Editing a nanobody against the thioesterase PaaI

The target is the bacterial hydroxyphenylacetyl-CoA thioesterase PaaI: MTDPHAPDDALATAAGDALYARDRTAHHLGIRLDAIAPGYARMSLTVQEWMLQGHDMCHGGIMFALADTAMAFASNSRGTSHVALNANIDFLRPAFAGETLVAEAREGNRTRRTGMYDVSIVNAAGETVCHFRGRTYGTGAPVIRDETT

The starting binder is a nanobody (VHH): QVQLQESGGGLVQPGGSLRLSCAASGRIDSFDWLGWFRQAPGKGREFVASIWGDGSTIDYTDSVKGRFTISRDNAKNTMYLQMNNLKPEDTATYYCARRPSFRDSSGGLPEPHWGQGTQVTVSS

Co-folded model of the target and the binder:
Amino acid sequence: MTDPHAPDDALATAAGDALYARDRTAHHLGIRLDAIAPGYARMSLTVQEWMLQGHDMCHGGIMFALADTAMAFASNSRGTSHVALNANIDFLRPAFAGETLVAEAREGNRTRRTGMYDVSIVNAAGETVCHFRGRTYGTGAPVIRDETT
Amino acid sequence: QVQLQESGGGLVQPGGSLRLSCAASGRIDSFDWLGWFRQAPGKGREFVASIWGDGSTIDYTDSVKGRFTISRDNAKNTMYLQMNNLKPEDTATYYCARRPSFRDSSGGLPEPHWGQGTQVTVSS
């Protein structure tokens, strides 16, 4: 049956696929693109042993990278390239090796040139591990590159 | 608010199997988080398994890996927990839970809500 959001969802999927294919950091860290929609992305990561910091918990920088990547995909989901301008994170709960963390990024506000995004990272039990808020700036370039130009 | 109702609990011998169902009174969004928890007498509620509404991410607590399988049937707005090779330590009240999608939240973090529970007893 026809989904009234299908054109925007198809664009989000195409943008996400294009961006993910180029995202060498996401591939190196094992960050997966699980879902994308206009202004929304869900990304996941399984905490590896090498990601542990000196108190045997997942390094906050790894969780920041997961959240930042989720913001990048949510902000680029509309087809226009956005880059990070500012971000803050609260670390609310520790995470440990073997845990799968899931980040959901949601657009809060978008102007022609800027976006505002909230990201929630949850563990397998649905408990919030991190809160992240960031701003993005639109570069004007398309996310999906024209191979024939 | 969507209501959740568990079914399929019962008494079973060690090594046996049960299938729990969690029926929702309304549509479960493909972006929702769905989970099973259990609570043994005198203990806190513990995570058992979870699945995201589109089926993309599935997690289990270590003690049930390889024995339990979570799944969902989108057409029926129902989630399942297939429990094989049951052990006495699996005895508990099992609860299904739903955490609404962050996509549709209006500025706060969504909170999970719970069903009424179904009893599973594994006894020799």

The site spans target strands carrying D34, Y40, R42, V102, E104, R106, D118 to S120, V122 and H131, plus loop residues N123 to G126 and T128. Numbering is sequential along each chain and follows no antibody scheme. Nothing here is measured in a lab: the structures and the effect of every edit are computed. Edits are made to the template, meaning the best binder so far.

1. What does W52L do in CDR2, where the tryptophan lies against target R42, V102, E104 and V122? Predicted binding is far weaker, and no reliable pose emerges. Leucine probably cannot cover the two valines and neighbouring charged side chains as the broad indole ring does.

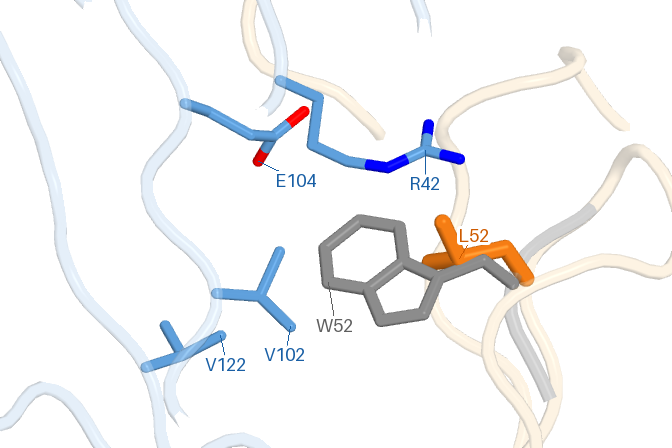
W52L beside target R42, V102, E104 and V122, with the old side chain gray, the new one orange and target residues blue. Dashes in these pictures mark polar contacts in a single prediction; the description keeps to bonds found in a majority of the models.

2. How does F31Y/T57F fare, given that F31 in CDR1 rests on target A35 and Y40, and T57 in CDR2 hydrogen-bonds to target D34? The pair makes predicted binding much weaker and leaves the binder's placement uncertain. The added hydroxyl at 31, the bulky ring at 57 or both could be responsible.

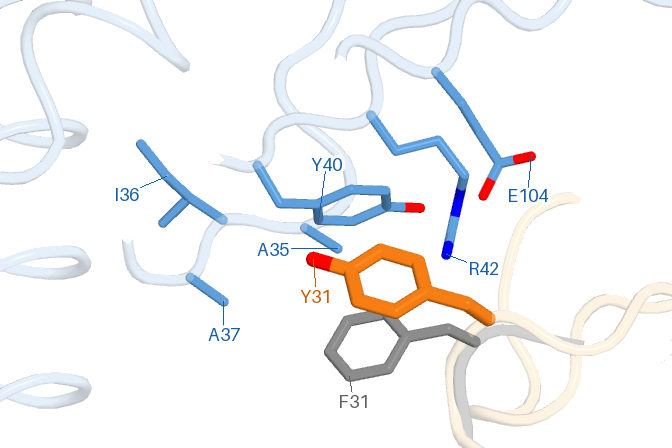
F31Y near target A35, Y40 and R42.

3. R103 in CDR3 leans on target Y40, so what follows from R103S? Much weaker binding is predicted, with no dependable pose. Serine may be too short to reach the tyrosine ring.

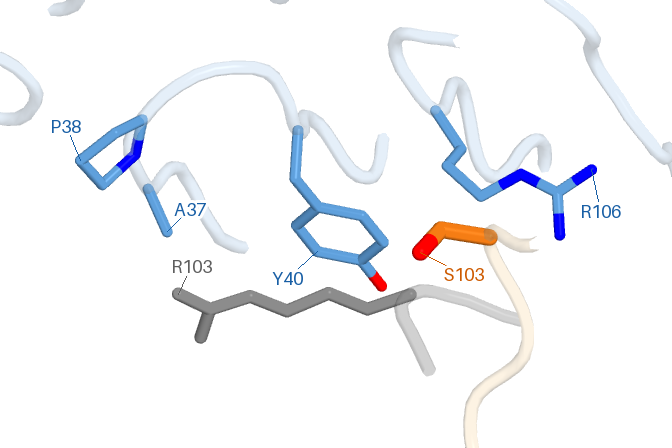
R103S near target A37, P38 and Y40.

4. In CDR2, S50 hydrogen-bonds to the backbone of target A124. In CDR3, F102 covers target E104, R106 and D118 to S120, and its backbone bonds to R106. What happens with S50Y/F102G? Predicted binding becomes far weaker, and the binder cannot be placed reliably. Tyrosine could crowd the target loop, and glycine removes a whole packing side chain, but their effects cannot be separated.

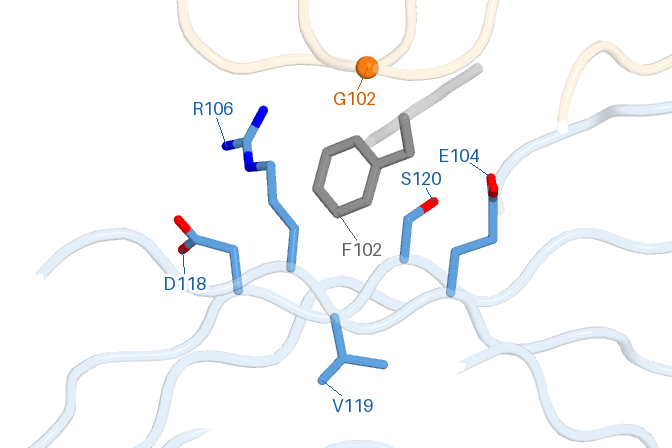
F102G with target E104, R106 and D118 to S120.

5. What about S105V/L109Y in CDR3, where S105 hydrogen-bonds to target R106 through both backbone and side chain, and L109 touches target H131? Predicted binding is stronger, and this design becomes the template. V105 keeps only the backbone bond, while Y109 reaches target S120 as well as H131. The ring's wider coverage may explain the gain, though neither edit is tested alone.

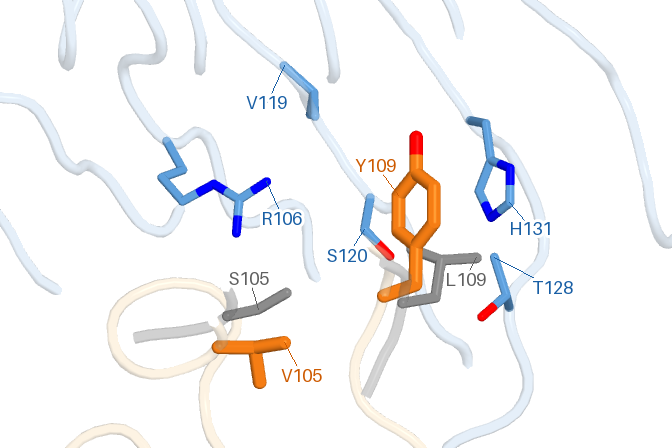
S105V/L109Y with target R106, S120 and H131.

6. How does R103Y compare with the arginine resting on target Y40? Predicted binding is about the same, so the template keeps R103. The tyrosine contacts target A37 as well as Y40. Set beside the serine result, this suggests that reaching Y40 matters more than positive charge.

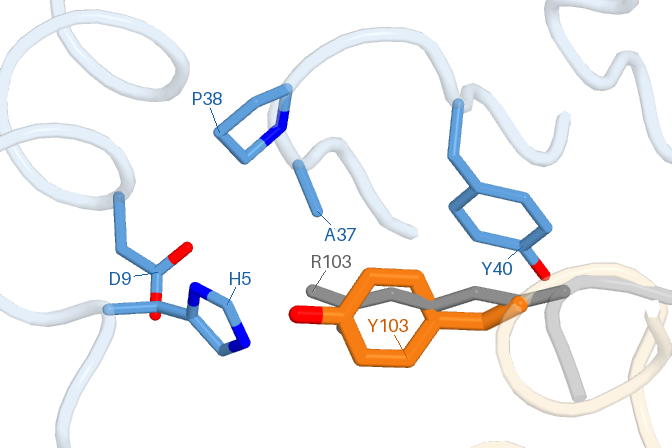
R103Y near target A37, P38 and Y40.

7. G107 in CDR3 only grazes target R106; what does G107L bring? It leaves predicted binding essentially unchanged and is not kept. The leucine finds no lasting contact with the target, which probably explains why its bulk makes little difference.

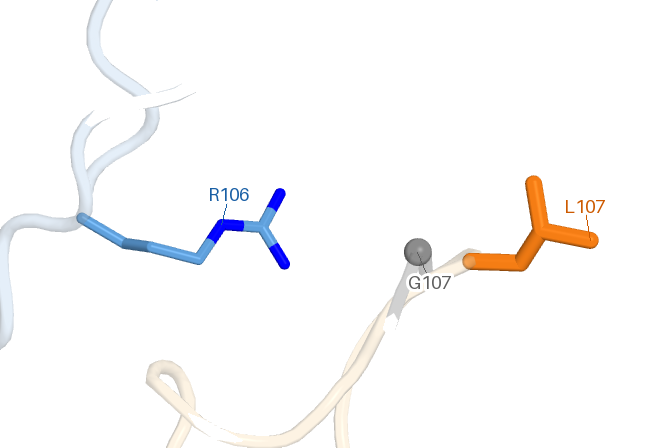
G107L beside target R106.

8. What comes of W52R, which replaces the ring spanning target R42, V102, E104 and V122? Binding is predicted to be far weaker, without a trustworthy pose. Arginine could in principle pair with E104, but it also brings positive charge toward R42. Together with the leucine result, this points to a need for a broad aromatic face.

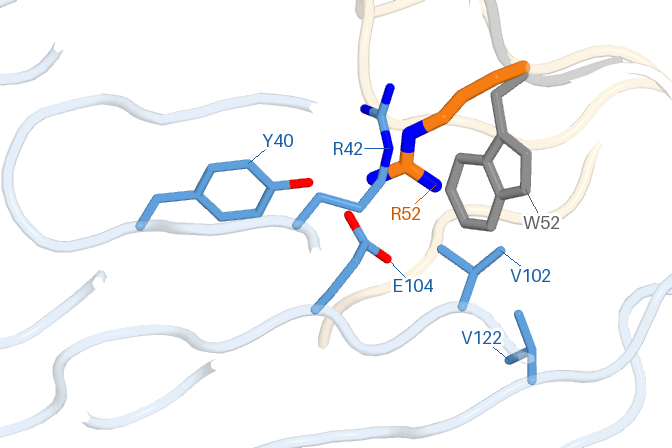
W52R with target R42, V102, E104 and V122.

9. In CDR2, S56 sits against target D34 and hydrogen-bonds to target R42. What is the effect of S56Y? Predicted binding is much weaker, and the arrangement of the complex is uncertain. Tyrosine also has a hydroxyl, but probably holds it too far out to preserve the serine's bond.

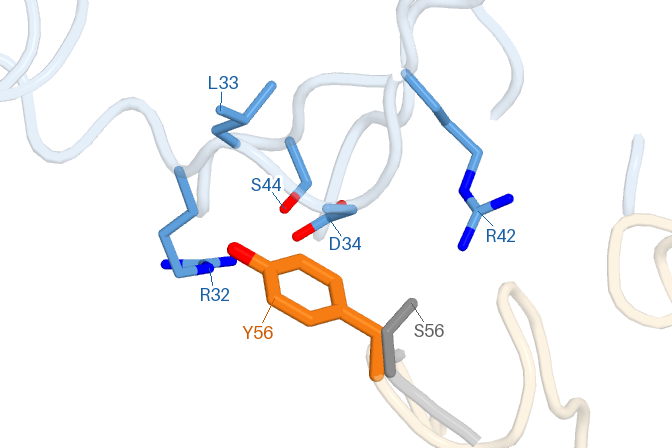
S56Y near target D34, R42 and S44.

10. What does F102L do, where the ring covers target E104, R106 and D118 to S120, and the backbone now bonds to both E104 and R106? It gives stronger predicted binding and joins the template. Leucine retains packing against E104, R106 and V119 and the backbone bond to E104. A smaller hydrophobic group may settle more easily here, though the reduced contacts do not themselves explain the gain.

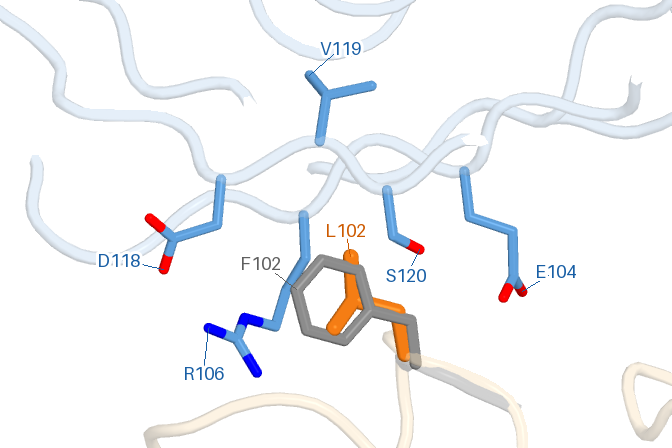
F102L with target E104, R106 and D118 to S120.

11. R99 in CDR3 lies along target V122 and hydrogen-bonds to target T128 and the G126 backbone. How does R99L fare? Far weaker binding is predicted, and no clear pose results. Leucine offers hydrocarbon for V122 but has no side-chain donors for the loop, which is the likely cost.

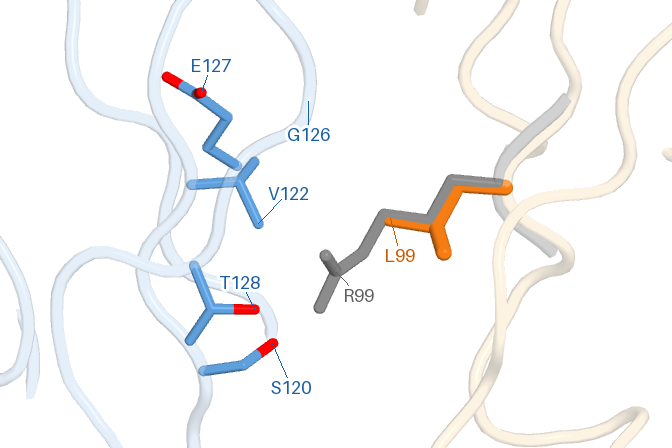
R99L near target V122, G126 and T128.

12. What happens with S56G/R103F, when S56 hydrogen-bonds to target R42 and R103 touches target Y40? Predicted binding turns much weaker. G56 hardly meets R42, F103 has no persistent target contact, and binder Y109 loses its packing against target S120. The missing serine hydroxyl is a plausible cause, but either edit may contribute.

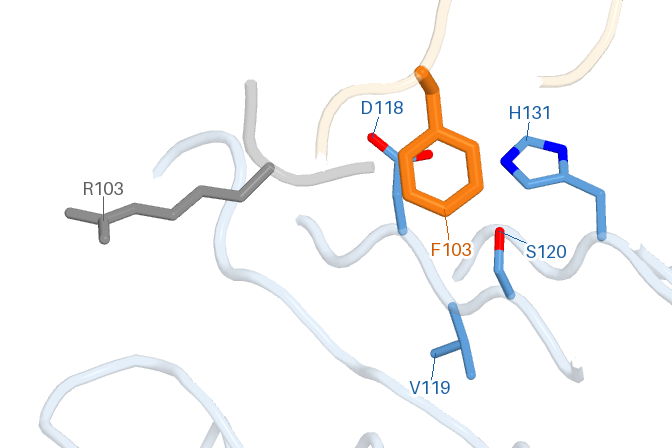
R103F, with target D118 to S120 and H131 drawn.

13. D59 in CDR2 rests against target A124, so what does D59V change? The design has far weaker predicted binding and no reliable placement. The contact does not explain this, since valine would seem a reasonable partner for alanine. Aspartate's charge or shape may matter indirectly.

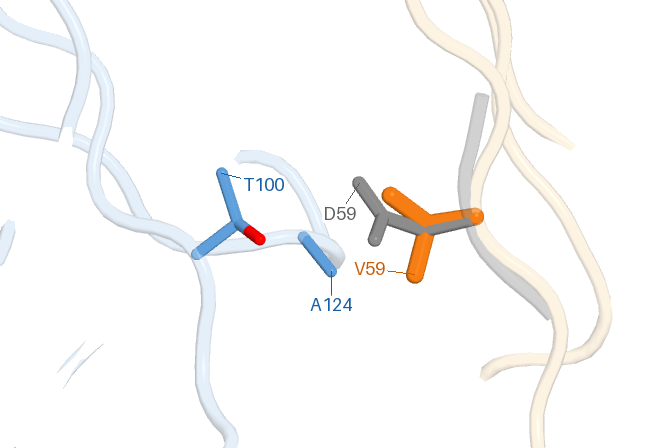
D59V near target T100 and A124.

14. How does L102W fare, where leucine nestles against target E104, R106 and V119 and makes a backbone bond to E104? Predicted binding is much weaker, with the pose in doubt. Leucine outperforms phenylalanine here and tryptophan falls far behind leucine, suggesting that room is limited.

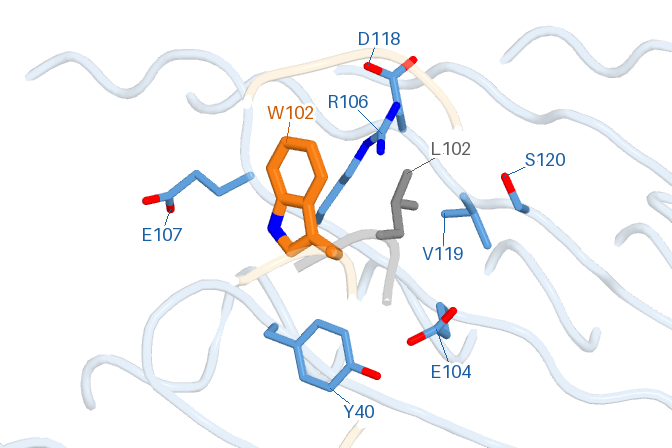
L102W with target E104, R106 and V119.

15. F31 contacts target A35 and Y40, while T57 now only brushes target D34 and T100. What follows from F31V/T57L? Predicted binding is weaker. L57 settles against T100, but V31 loses both of the ring's partners and merely skims target R42. The lost aromatic packing may outweigh the new contact, although the edits are not tested separately.

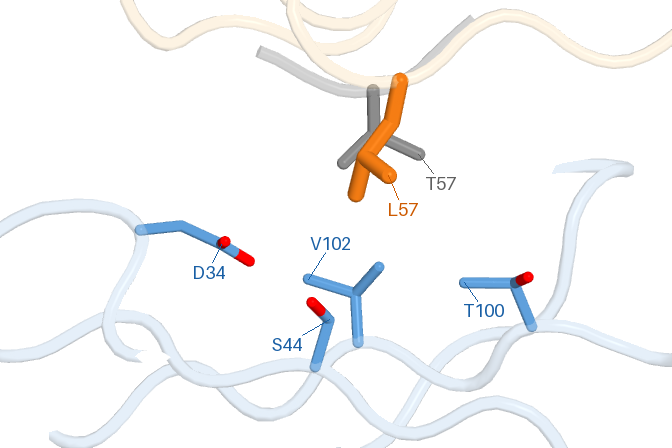
T57L near target D34, S44, T100 and V102.

16. What does Y109W do, where the tyrosine lies over target S120 and H131? Stronger binding is predicted, and the template takes on the edit. Tryptophan extends the contact to target D118 and V119, and the backbone of binder G108 gains a hydrogen bond to target R106. The larger ring probably covers the strands more fully and may help position CDR3.

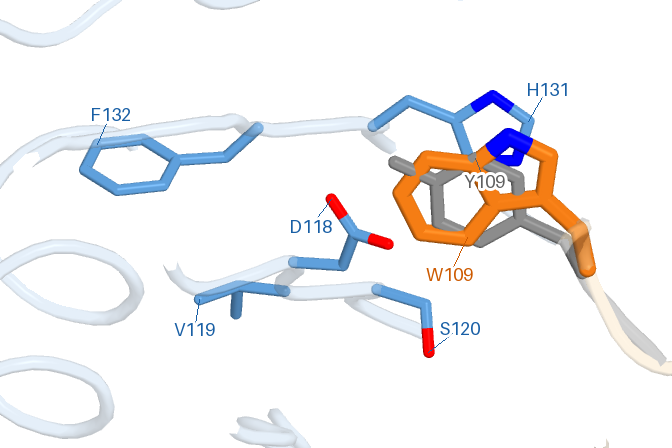
Y109W with target D118 to S120 and H131.

17. S101 in CDR3 hydrogen-bonds to target E104; what is the effect of S101H? Predicted binding is far weaker, so S101 stays. Histidine loses the bond and makes only glancing contact with target Y40 and E104. The small hydroxyl apparently meets the carboxylate in a way the larger ring cannot.

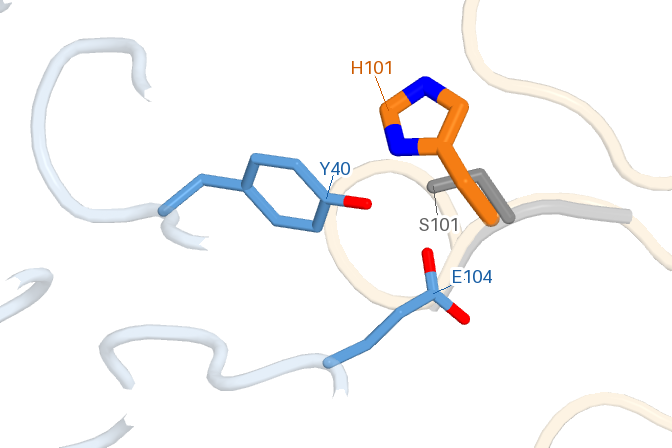
S101H beside target Y40 and E104.

The best overall is design 16, which carries F102L/S105V/L109W relative to the start. Its predicted binding is far stronger than the starting binder's, and its interface is modelled with confidence.

Its sequence is: QVQLQESGGGLVQPGGSLRLSCAASGRIDSFDWLGWFRQAPGKGREFVASIWGDGSTIDYTDSVKGRFTISRDNAKNTMYLQMNNLKPEDTATYYCARRPSLRDVSGGWPEPHWGQGTQVTVSS

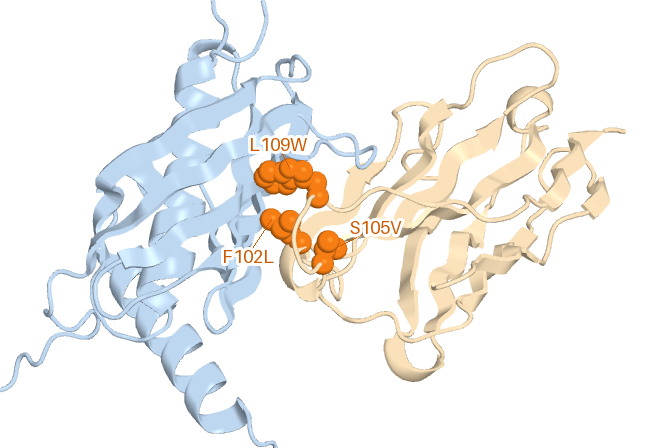
The whole final complex, with the target pale blue, the binder pale orange and the side chains that differ from the start as orange spheres.

Against this target, the predictions favor hydrophobic side chains of carefully matched size in CDR3. Binder position 102 prefers leucine against target E104, A105, R106 and V119, whereas 109 prefers a broad tryptophan across target D118 to S120 and H131. The backbones of binder L102, V105 and G108 all hydrogen-bond to target R106, although the valine's own benefit is not established. The predictions also favor keeping W52 over the target's valines, a side chain at 103 that reaches target Y40, and probably F31 against that same tyrosine.

Around this packing, they favor the existing polar residues: binder R99 bonding to target G126 and T128, S101 to target E104 and S56 to target R42, with D59 beside target A124. Binder W33, F37, F47 and S50 also hold the target loop, but none is tested alone. The changes to avoid are bulky rings in place of hydrogen-bonding serines, aliphatic replacements for R99 or D59, loss of the ring at 52, a very short side chain at 103 and an oversized one at 102.